The target is a YhcH/YjgK/YiaL family protein from Bacillota.

Target sequence: MIYASLNAKKGNYQYPAAINTALEFLAKPETAELPVGRYELDGDNIFVLIQDQTTAPVENKRAESHRNYIDIQYLFTGKEVQGYAPLLPGVTGEEPAGKDNIFYETVENEQFVTLHPGEFTVYFTNDIHRPNCTMDEPVNIHKAVVKIKESLIK

Starting minibinder sequence: SPLTPPEALAELERIVSNLEQLGREVERQGASEVQHIAYRSIVRLLEEARREAREAGLSPDEQEQADRYVEQAEVHIRELRRALARQ

The two are predicted to dock like this:
């Protein structure tokens, strides 16, 4: 799991190339103005979901992980709380047929981060996350979810 | 899984709206790499949505509505193609 900002000082580190490609696209001013929809950076290997959501209390959102894709979740406007926990050995969830999602009814040792505009999280396939939450009143958020096929991360 | 007729029509309508919005953005900002990526993505989604509409079992009235959405989308695509080529 990563929690960071596109506005932070650059470190002496590089993210994997596919993550950098996604972050460069998110950093372009025009990306924030794209209509809600799906945009392909590299077919089904790397694609971007532009979303408008309304946040809700943590208890009204499901925790999930993904089988084959990592998520980059990036906030353009608003304020979003996201839950996180490591996917430990022996933990199982509901696996809907034909979906990349695995859903979890209970999550032990869940941690929460608050995203502000320009901030992002990365959830690998061994990370449980709970997106679109608030601990305050519901607010509208404009966000991107980048899906990167895990096989591209080496 | 085939879409239902309402789902197929809603998808075509969304594509028309997204093409129209992209056209306004290209007029306001000019053509960029982001708008070229968006154009290609929406055109591909239109082709998928047309296939899904053919498979959805539309009634004659629903087919007429789908044809109107496709025609509107094609108008926007021609205008976008011209605007993107002026780069």
């Amino acid at each position: 799991m990563i929690y960071a900002s596109l506005n932070a000082k650059k470190g002496n580190y590089q993210y994997p190339a596919a993550i950098n490609t996604a972050l460069e696209f998110l950093a372009k001013p025009e990306t924030a103005e794209l209509p809600v929809g799906r945009y392909e950076l590299d077919g089904d290997n790397i694609f971007v979901l532009i979303q408008d959501q309304t946040t809700a209390p943590v208890e009204n959102k499901r925790a999930e992980s993904h089988r084959n894709y990592i998520d980059i979740q990036y906030l353009f406007t608003g304020k979003e709380v996201q839950g996180y926990a490591p996917l430990l050995p022996g933990v199982t969830g509901e696996e809907p047929a034909g979906k990349d999602n695995i859903f979890y009814e209970t999550v032990e040792n869940e941690q929460f981060v608050t995203l502000h505009p320009g901030e992002f999280t990365v959830y690998f396939t061994n990370d449980i996350h709970r997106p679109n939450c608030t601990m305050d009143e519901p607010v509208n958020i404009h966000k991107a979810v980048v899906k990167i096929k895990e096989s591209l991360i080496k | 899984s085939p879409l239902t007729p309402p789902e197929a029509l809603a998808e075509l309508e969304r594509i028309v709206s997204n093409l129209e919005q992209l056209g306004r953005e290209v007029e306001r900002q000019g053509a960029s790499e982001v708008q070229h990526i968006a154009y290609r993505s929406i055109v591909r989604l239109l082709e998928e949505a047309r296939r899904e509409a053919r498979e959805a079992g539309l009634s004659p009235d629903e087919q007429e509505q789908a044809d109107r959405y496709v025609e509107q989308a094609e108008v926007h695509i021609r205008e976008l193609r011209r605007a993107l080529a002026r780069q």

All structures and binding outcomes described here are computed predictions, not measurements.

## Trial 1: R28H+E33Q

Binder R28 forms a salt bridge with target E33, and binder E33 forms another with target K28. What does R28H+E33Q do?

Prediction: Binding is expected to be much weaker than at the start, which remains the baseline. No reliable pose emerges. Both new side chains are largely neutral, so lost charge pairing is the likely cause.

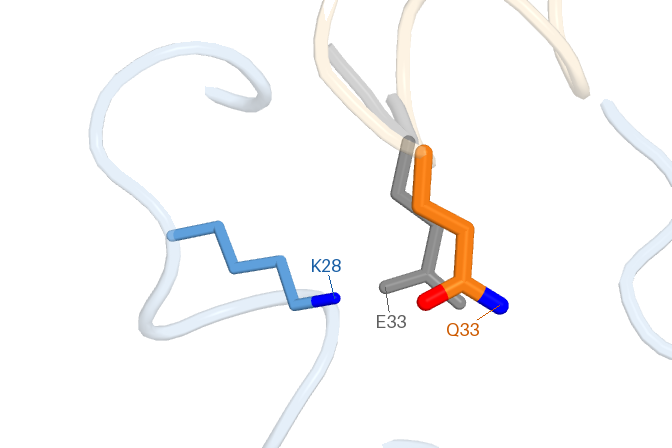
E33Q overlaid on the baseline pose near target K28, with the old side chain gray, the new one orange and the target blue. In every panel, a dashed line is a polar contact in that particular model; the discussion ignores those that don't recur across predictions.

## Trial 2: N18F

On the binder's first helix, N18 rests against target P35 and hydrogen-bonds to the backbone of target V36. How does N18F fare?

Prediction: The swap is expected to reduce affinity sharply, and the binder's placement becomes uncertain. Phenylalanine cannot make that hydrogen bond and may be too bulky here.

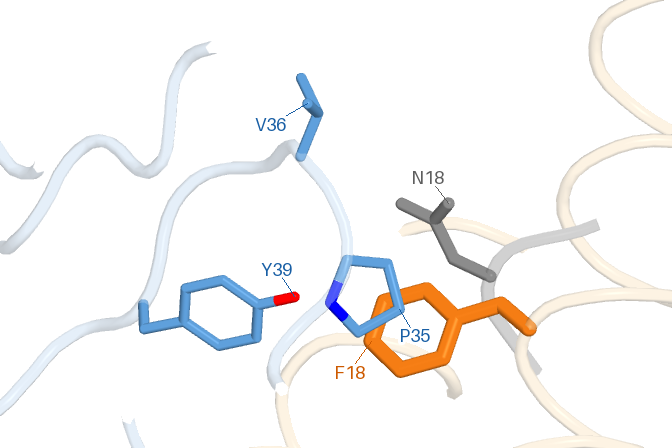
N18F beside target P35, V36 and Y39.

## Trial 3: V34Q

V34, on the binder's second helix, nestles among target F25, K28, E30 and L34. What follows from V34Q?

Prediction: This variant is predicted to bind far worse, with no dependable pose. A longer, polar side chain probably suits the greasy surface of target F25 and L34 poorly.

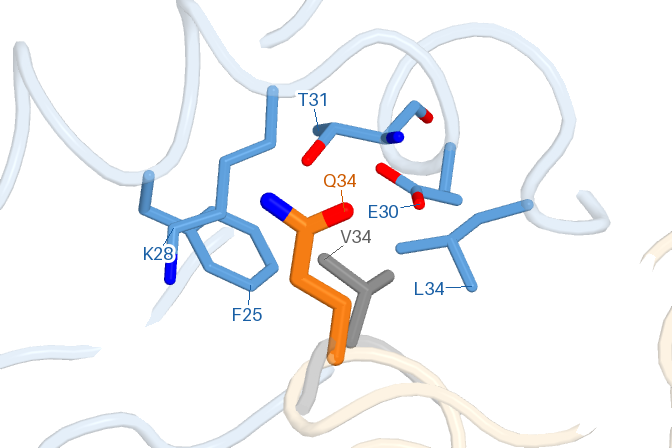
V34Q overlaid on the baseline pose among target F25, K28, E30 and L34.

## Trial 4: V34I+Q35L

Binder V34 occupies that same patch, while its neighbor Q35 lies against target E30. How does V34I+Q35L compare?

Prediction: Predicted binding is weaker. I34 keeps valine's partners, but L35 only grazes target L34, and binder S32 loses touch with target E30. Reduced contact there may contribute, as may the extra bulk at position 34.

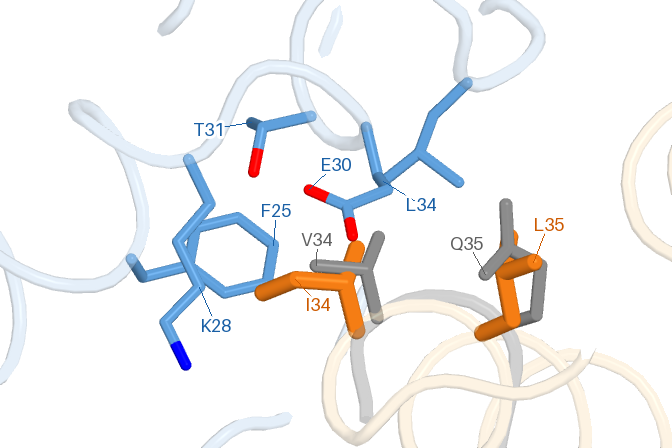
V34I+Q35L with target F25, K28, E30 and L34.

## Trial 5: E33W+V34R

Binder E33 pairs with target K28, which binder V34 also touches. What is the effect of E33W+V34R?

Prediction: The pair is expected to reduce affinity greatly, leaving no trustworthy pose. Removing the salt bridge while placing a positive charge near target K28 could turn attraction into repulsion.

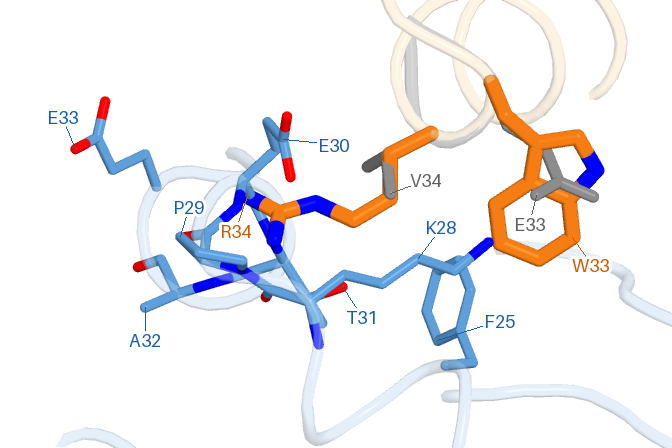
E33W+V34R overlaid on the baseline pose near target F25, K28 and E30.

## Trial 6: V34R+Q35Y

Binder V34 and Q35 both contact the acidic target residue E30. What happens with V34R+Q35Y?

Prediction: The design is predicted to bind much worse and cannot be placed with confidence. Any attraction of arginine to target E30 seems unable to replace valine's nonpolar fit, though the tyrosine may also cost something.

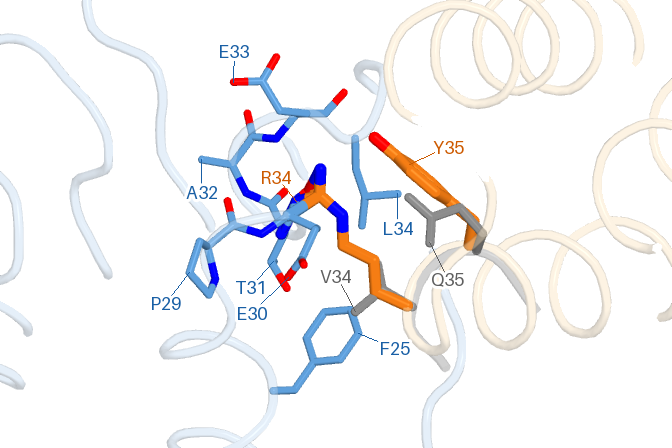
V34R+Q35Y near target F25, E30, E33 and L34.

## Trial 7: N18K+Q29E

Binder N18 bonds to the backbone of target V36, and binder Q29 just brushes target E30 and E33. Where does N18K+Q29E lead?

Prediction: Predicted binding is far weaker, and the pose is unresolved. Lysine probably cannot mimic asparagine's short amide, and E29 would bring negative charge toward two target glutamates.

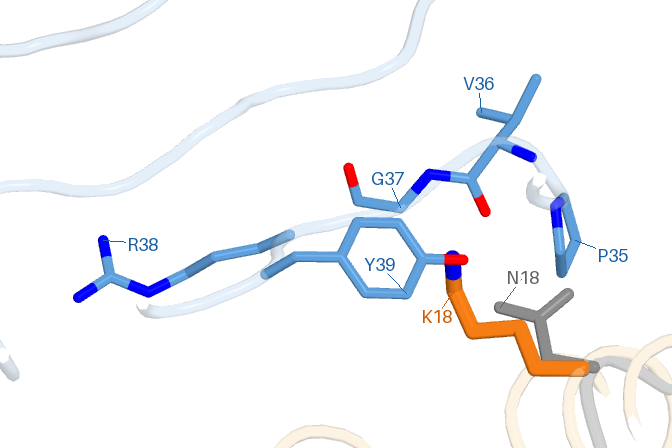
N18K overlaid on the baseline pose near target P35, V36 and R38.

## Trial 8: R44K

R44, on the binder's second helix, lies along target E40 and forms a salt bridge with it. What does R44K do?

Prediction: The swap is expected to enhance affinity and joins the baseline. K44 keeps both the packing and the salt bridge, so the contacts do not explain the gain.

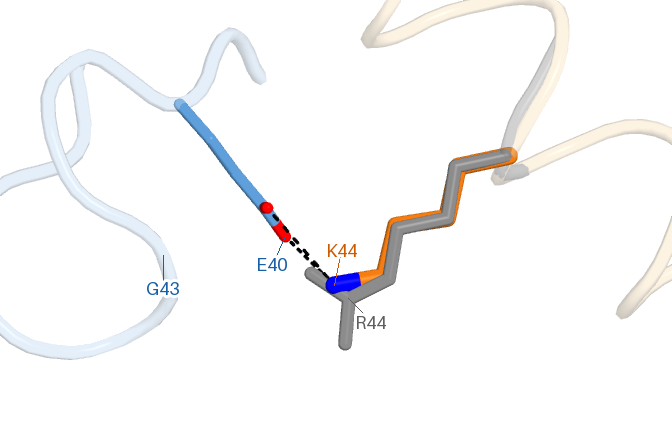
R44K beside target E40 and G43.

## Trial 9: V34I

Binder V34 still sits among target F25, K28, E30 and L34. How does V34I fare alone?

Prediction: It is predicted to bind far worse than the new baseline. I34 touches the same residues, so the contacts offer no explanation. The site may simply lack room for another carbon.

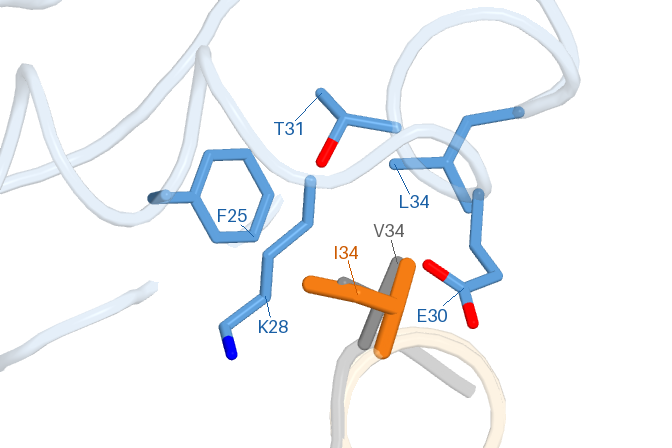
V34I among target F25, K28, E30 and L34.

## Trial 10: S41L+L45Q

On the binder's second helix, S41 touches target Y39 and hydrogen-bonds to the backbone of target E40, while L45 skims target R38. What comes of S41L+L45Q?

Prediction: Much weaker binding is predicted, with no settled pose. Leucine lacks serine's hydroxyl and may crowd the target strand, although the two swaps cannot be judged separately.

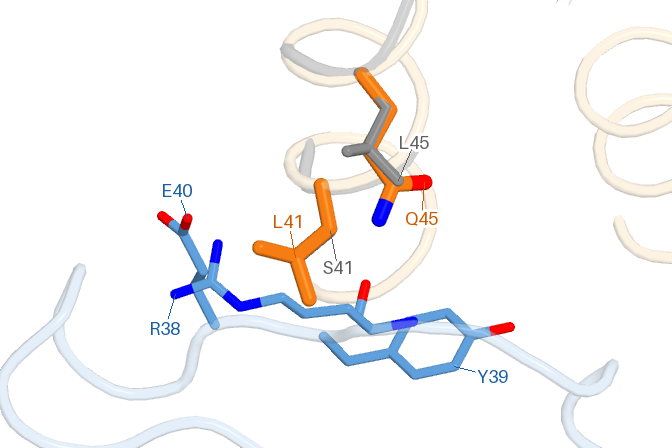
S41L+L45Q overlaid on the baseline pose along target R38, Y39 and E40.

## Trial 11: E25H+R28H

Two residues on the binder's first helix meet target E33: E25 presses a like charge against it, and R28 forms a salt bridge. How does E25H+R28H compare?

Prediction: These swaps are expected to reduce affinity greatly. The binder adopts a different pose, with H25 hydrogen-bonding to target Y84 and D127 and touching P86 and N126, and H28 against target P86 and L88. Both variants carrying R28H fare badly, suggesting that the salt bridge anchors this helix, though neither isolates it.

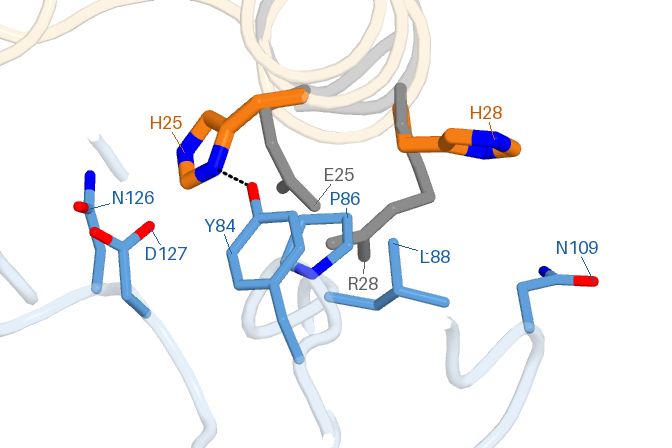
E25H+R28H, with the baseline binder superimposed, near target Y84, P86, L88, N126 and D127.

## Trial 12: E33S+S41N

Binder E33 pairs with target K28, and binder S41 bonds to the backbone of target E40. What follows from E33S+S41N?

Prediction: The variant is predicted to bind much worse, and its placement is unreliable. Serine gives up the charge pair, while asparagine, though polar, may be too large for position 41.

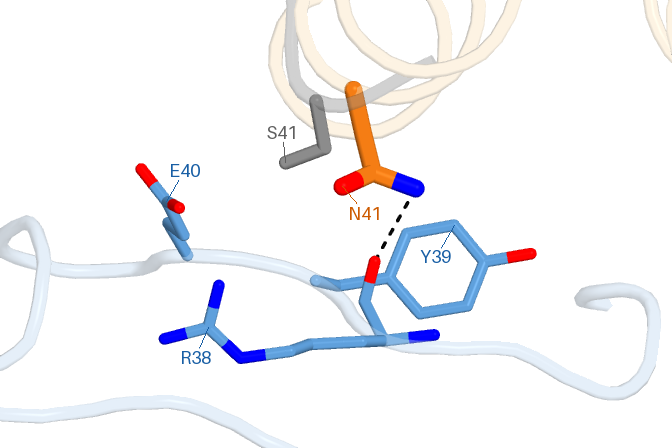
S41N beside target R38, Y39 and E40.

## Trial 13: V34N+I42R

Binder V34 meets the patch around target F25, and binder I42 leans on target Y39. What does V34N+I42R do?

Prediction: Predicted binding is far weaker, with no convincing pose. Both swaps put polar groups where hydrocarbon met the target, which probably undermines hydrophobic packing.

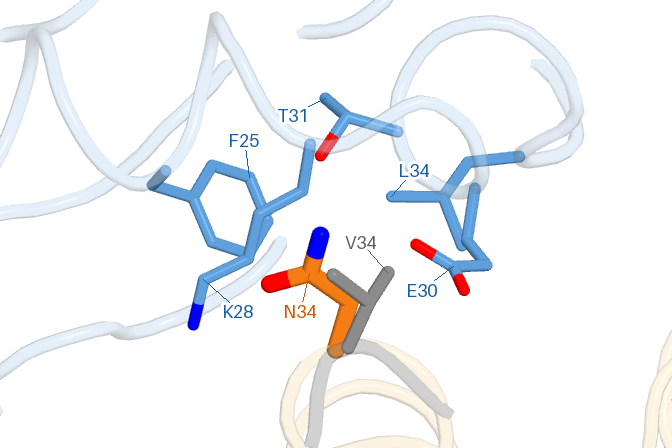
V34N overlaid on the baseline pose among target F25, K28, E30 and L34.

## Trial 14: S32D+I37F

S32, in the binder's loop, touches target E30, and binder I37 sits against target F25 and L41. What happens with S32D+I37F?

Prediction: The pair is expected to reduce affinity sharply, and no clear pose is found. Aspartate may repel target E30, phenylalanine may overfill isoleucine's space, or both.

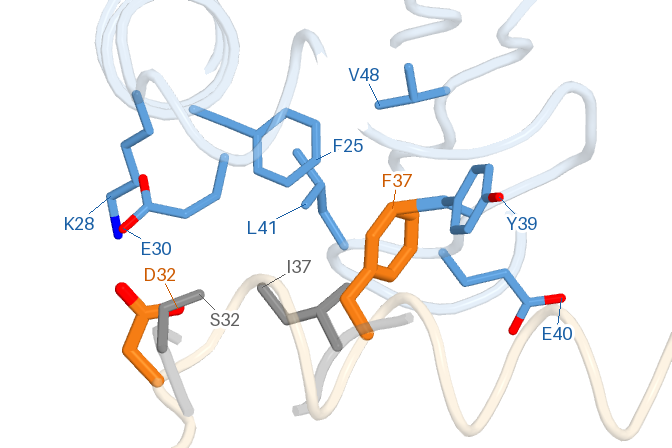
S32D+I37F with target F25, E30, Y39 and L41.

## Trial 15: R14Q+E25M

On the binder's first helix, R14 makes no lasting target contact, while E25 lies against target E33. How does R14Q+E25M fare?

Prediction: It is predicted to bind better, and both swaps enter the baseline. M25 rests against target E30, E33 and L34, while Q14 still has no steady partner. Binder Q29 gains contact with target E30 as binder S32 loses it, and binder Q21 drops a hydrogen bond to the backbone of target E33. Trading charge repulsion for nonpolar packing plausibly explains the gain, though E25M is not tested alone.

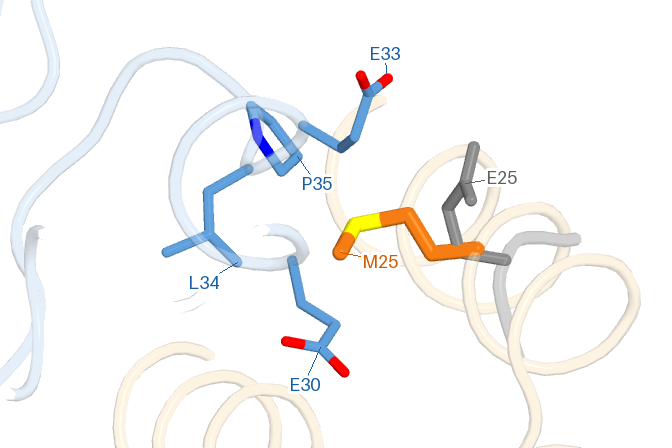
E25M beside target E30, E33, L34 and P35.

## Trial 16: Q35K+L45N

Binder Q35 now only grazes target E30, and binder L45 hardly reaches target R38. What comes of Q35K+L45N?

Prediction: Predicted binding is stronger, so this becomes the baseline. K35 forms a salt bridge with target E30, and N45 hydrogen-bonds to the backbone of target R38. Target E30 also gains a hydrogen bond from binder S32 and loses its packing with binder Q29. Each swap turns a marginal contact into a specific polar one, so either or both may help.

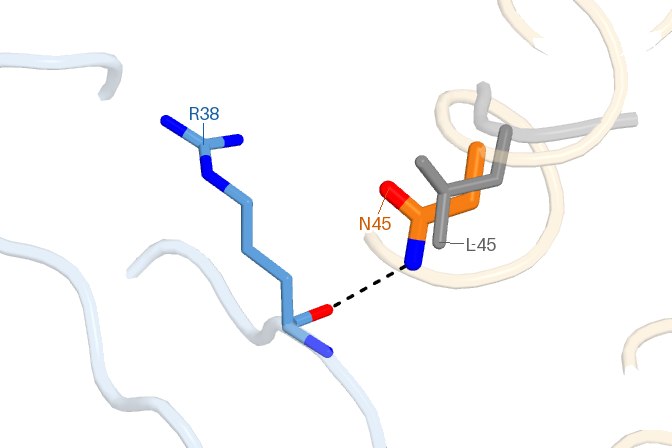
L45N beside target R38.

## Trial 17: Q21I

Q21, on the binder's first helix, lies against target P35. What does Q21I do?

Prediction: Predicted binding is about the same, and the baseline keeps Q21. I21 also touches target P35, suggesting that either side chain supplies enough surface.

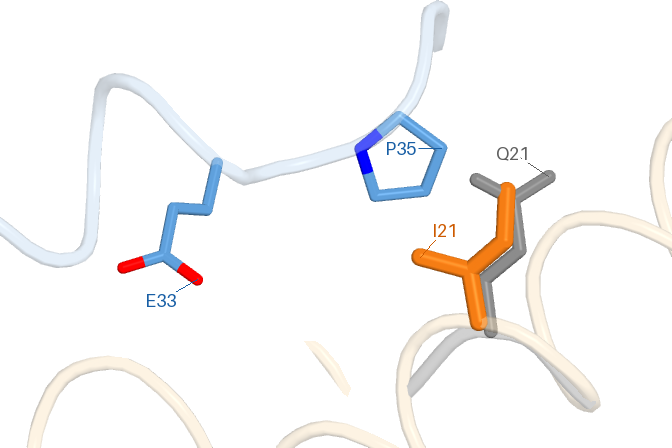
Q21I near target E33 and P35.

## What the predictions favor

The best design overall carries R14Q+E25M+Q35K+R44K+L45N and is predicted to bind far better than the start, with a confidently modelled interface.

Final sequence: SPLTPPEALAELEQIVSNLEQLGRMVERQGASEVKHIAYRSIVKNLEEARREAREAGLSPDEQEQADRYVEQAEVHIRELRRALARQ

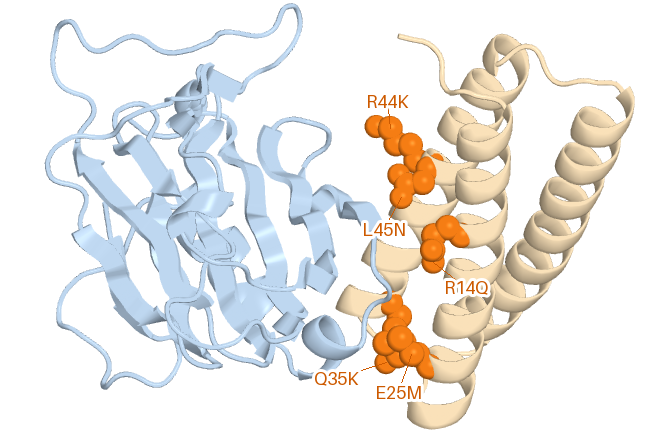
The final complex, with the target pale blue, the binder pale orange and side chains that differ from the start as orange spheres.

The predictions favor a compact nonpolar center, with binder V34, I37, A38 and I42 covering target F25, L34, Y39 and L41, and binder M25 alongside. Position 34 appears to need valine, since every variant replacing it is predicted to bind worse, even with isoleucine.

Around that center, they favor opposite charges: binder R28, E33, K35 and K44 face target E33, K28, E30 and E40, respectively. Small polar side chains at binder N18, S41 and N45 hydrogen-bond to the target backbone, and binder S32 bonds to target E30. Position 21 accepts glutamine or isoleucine.

They disfavor bulk at binder positions 18 and 34. Judging from paired swaps only, they also argue against enlarging positions 37 and 41, removing salt bridges, or placing acidic side chains near target E30 and E33.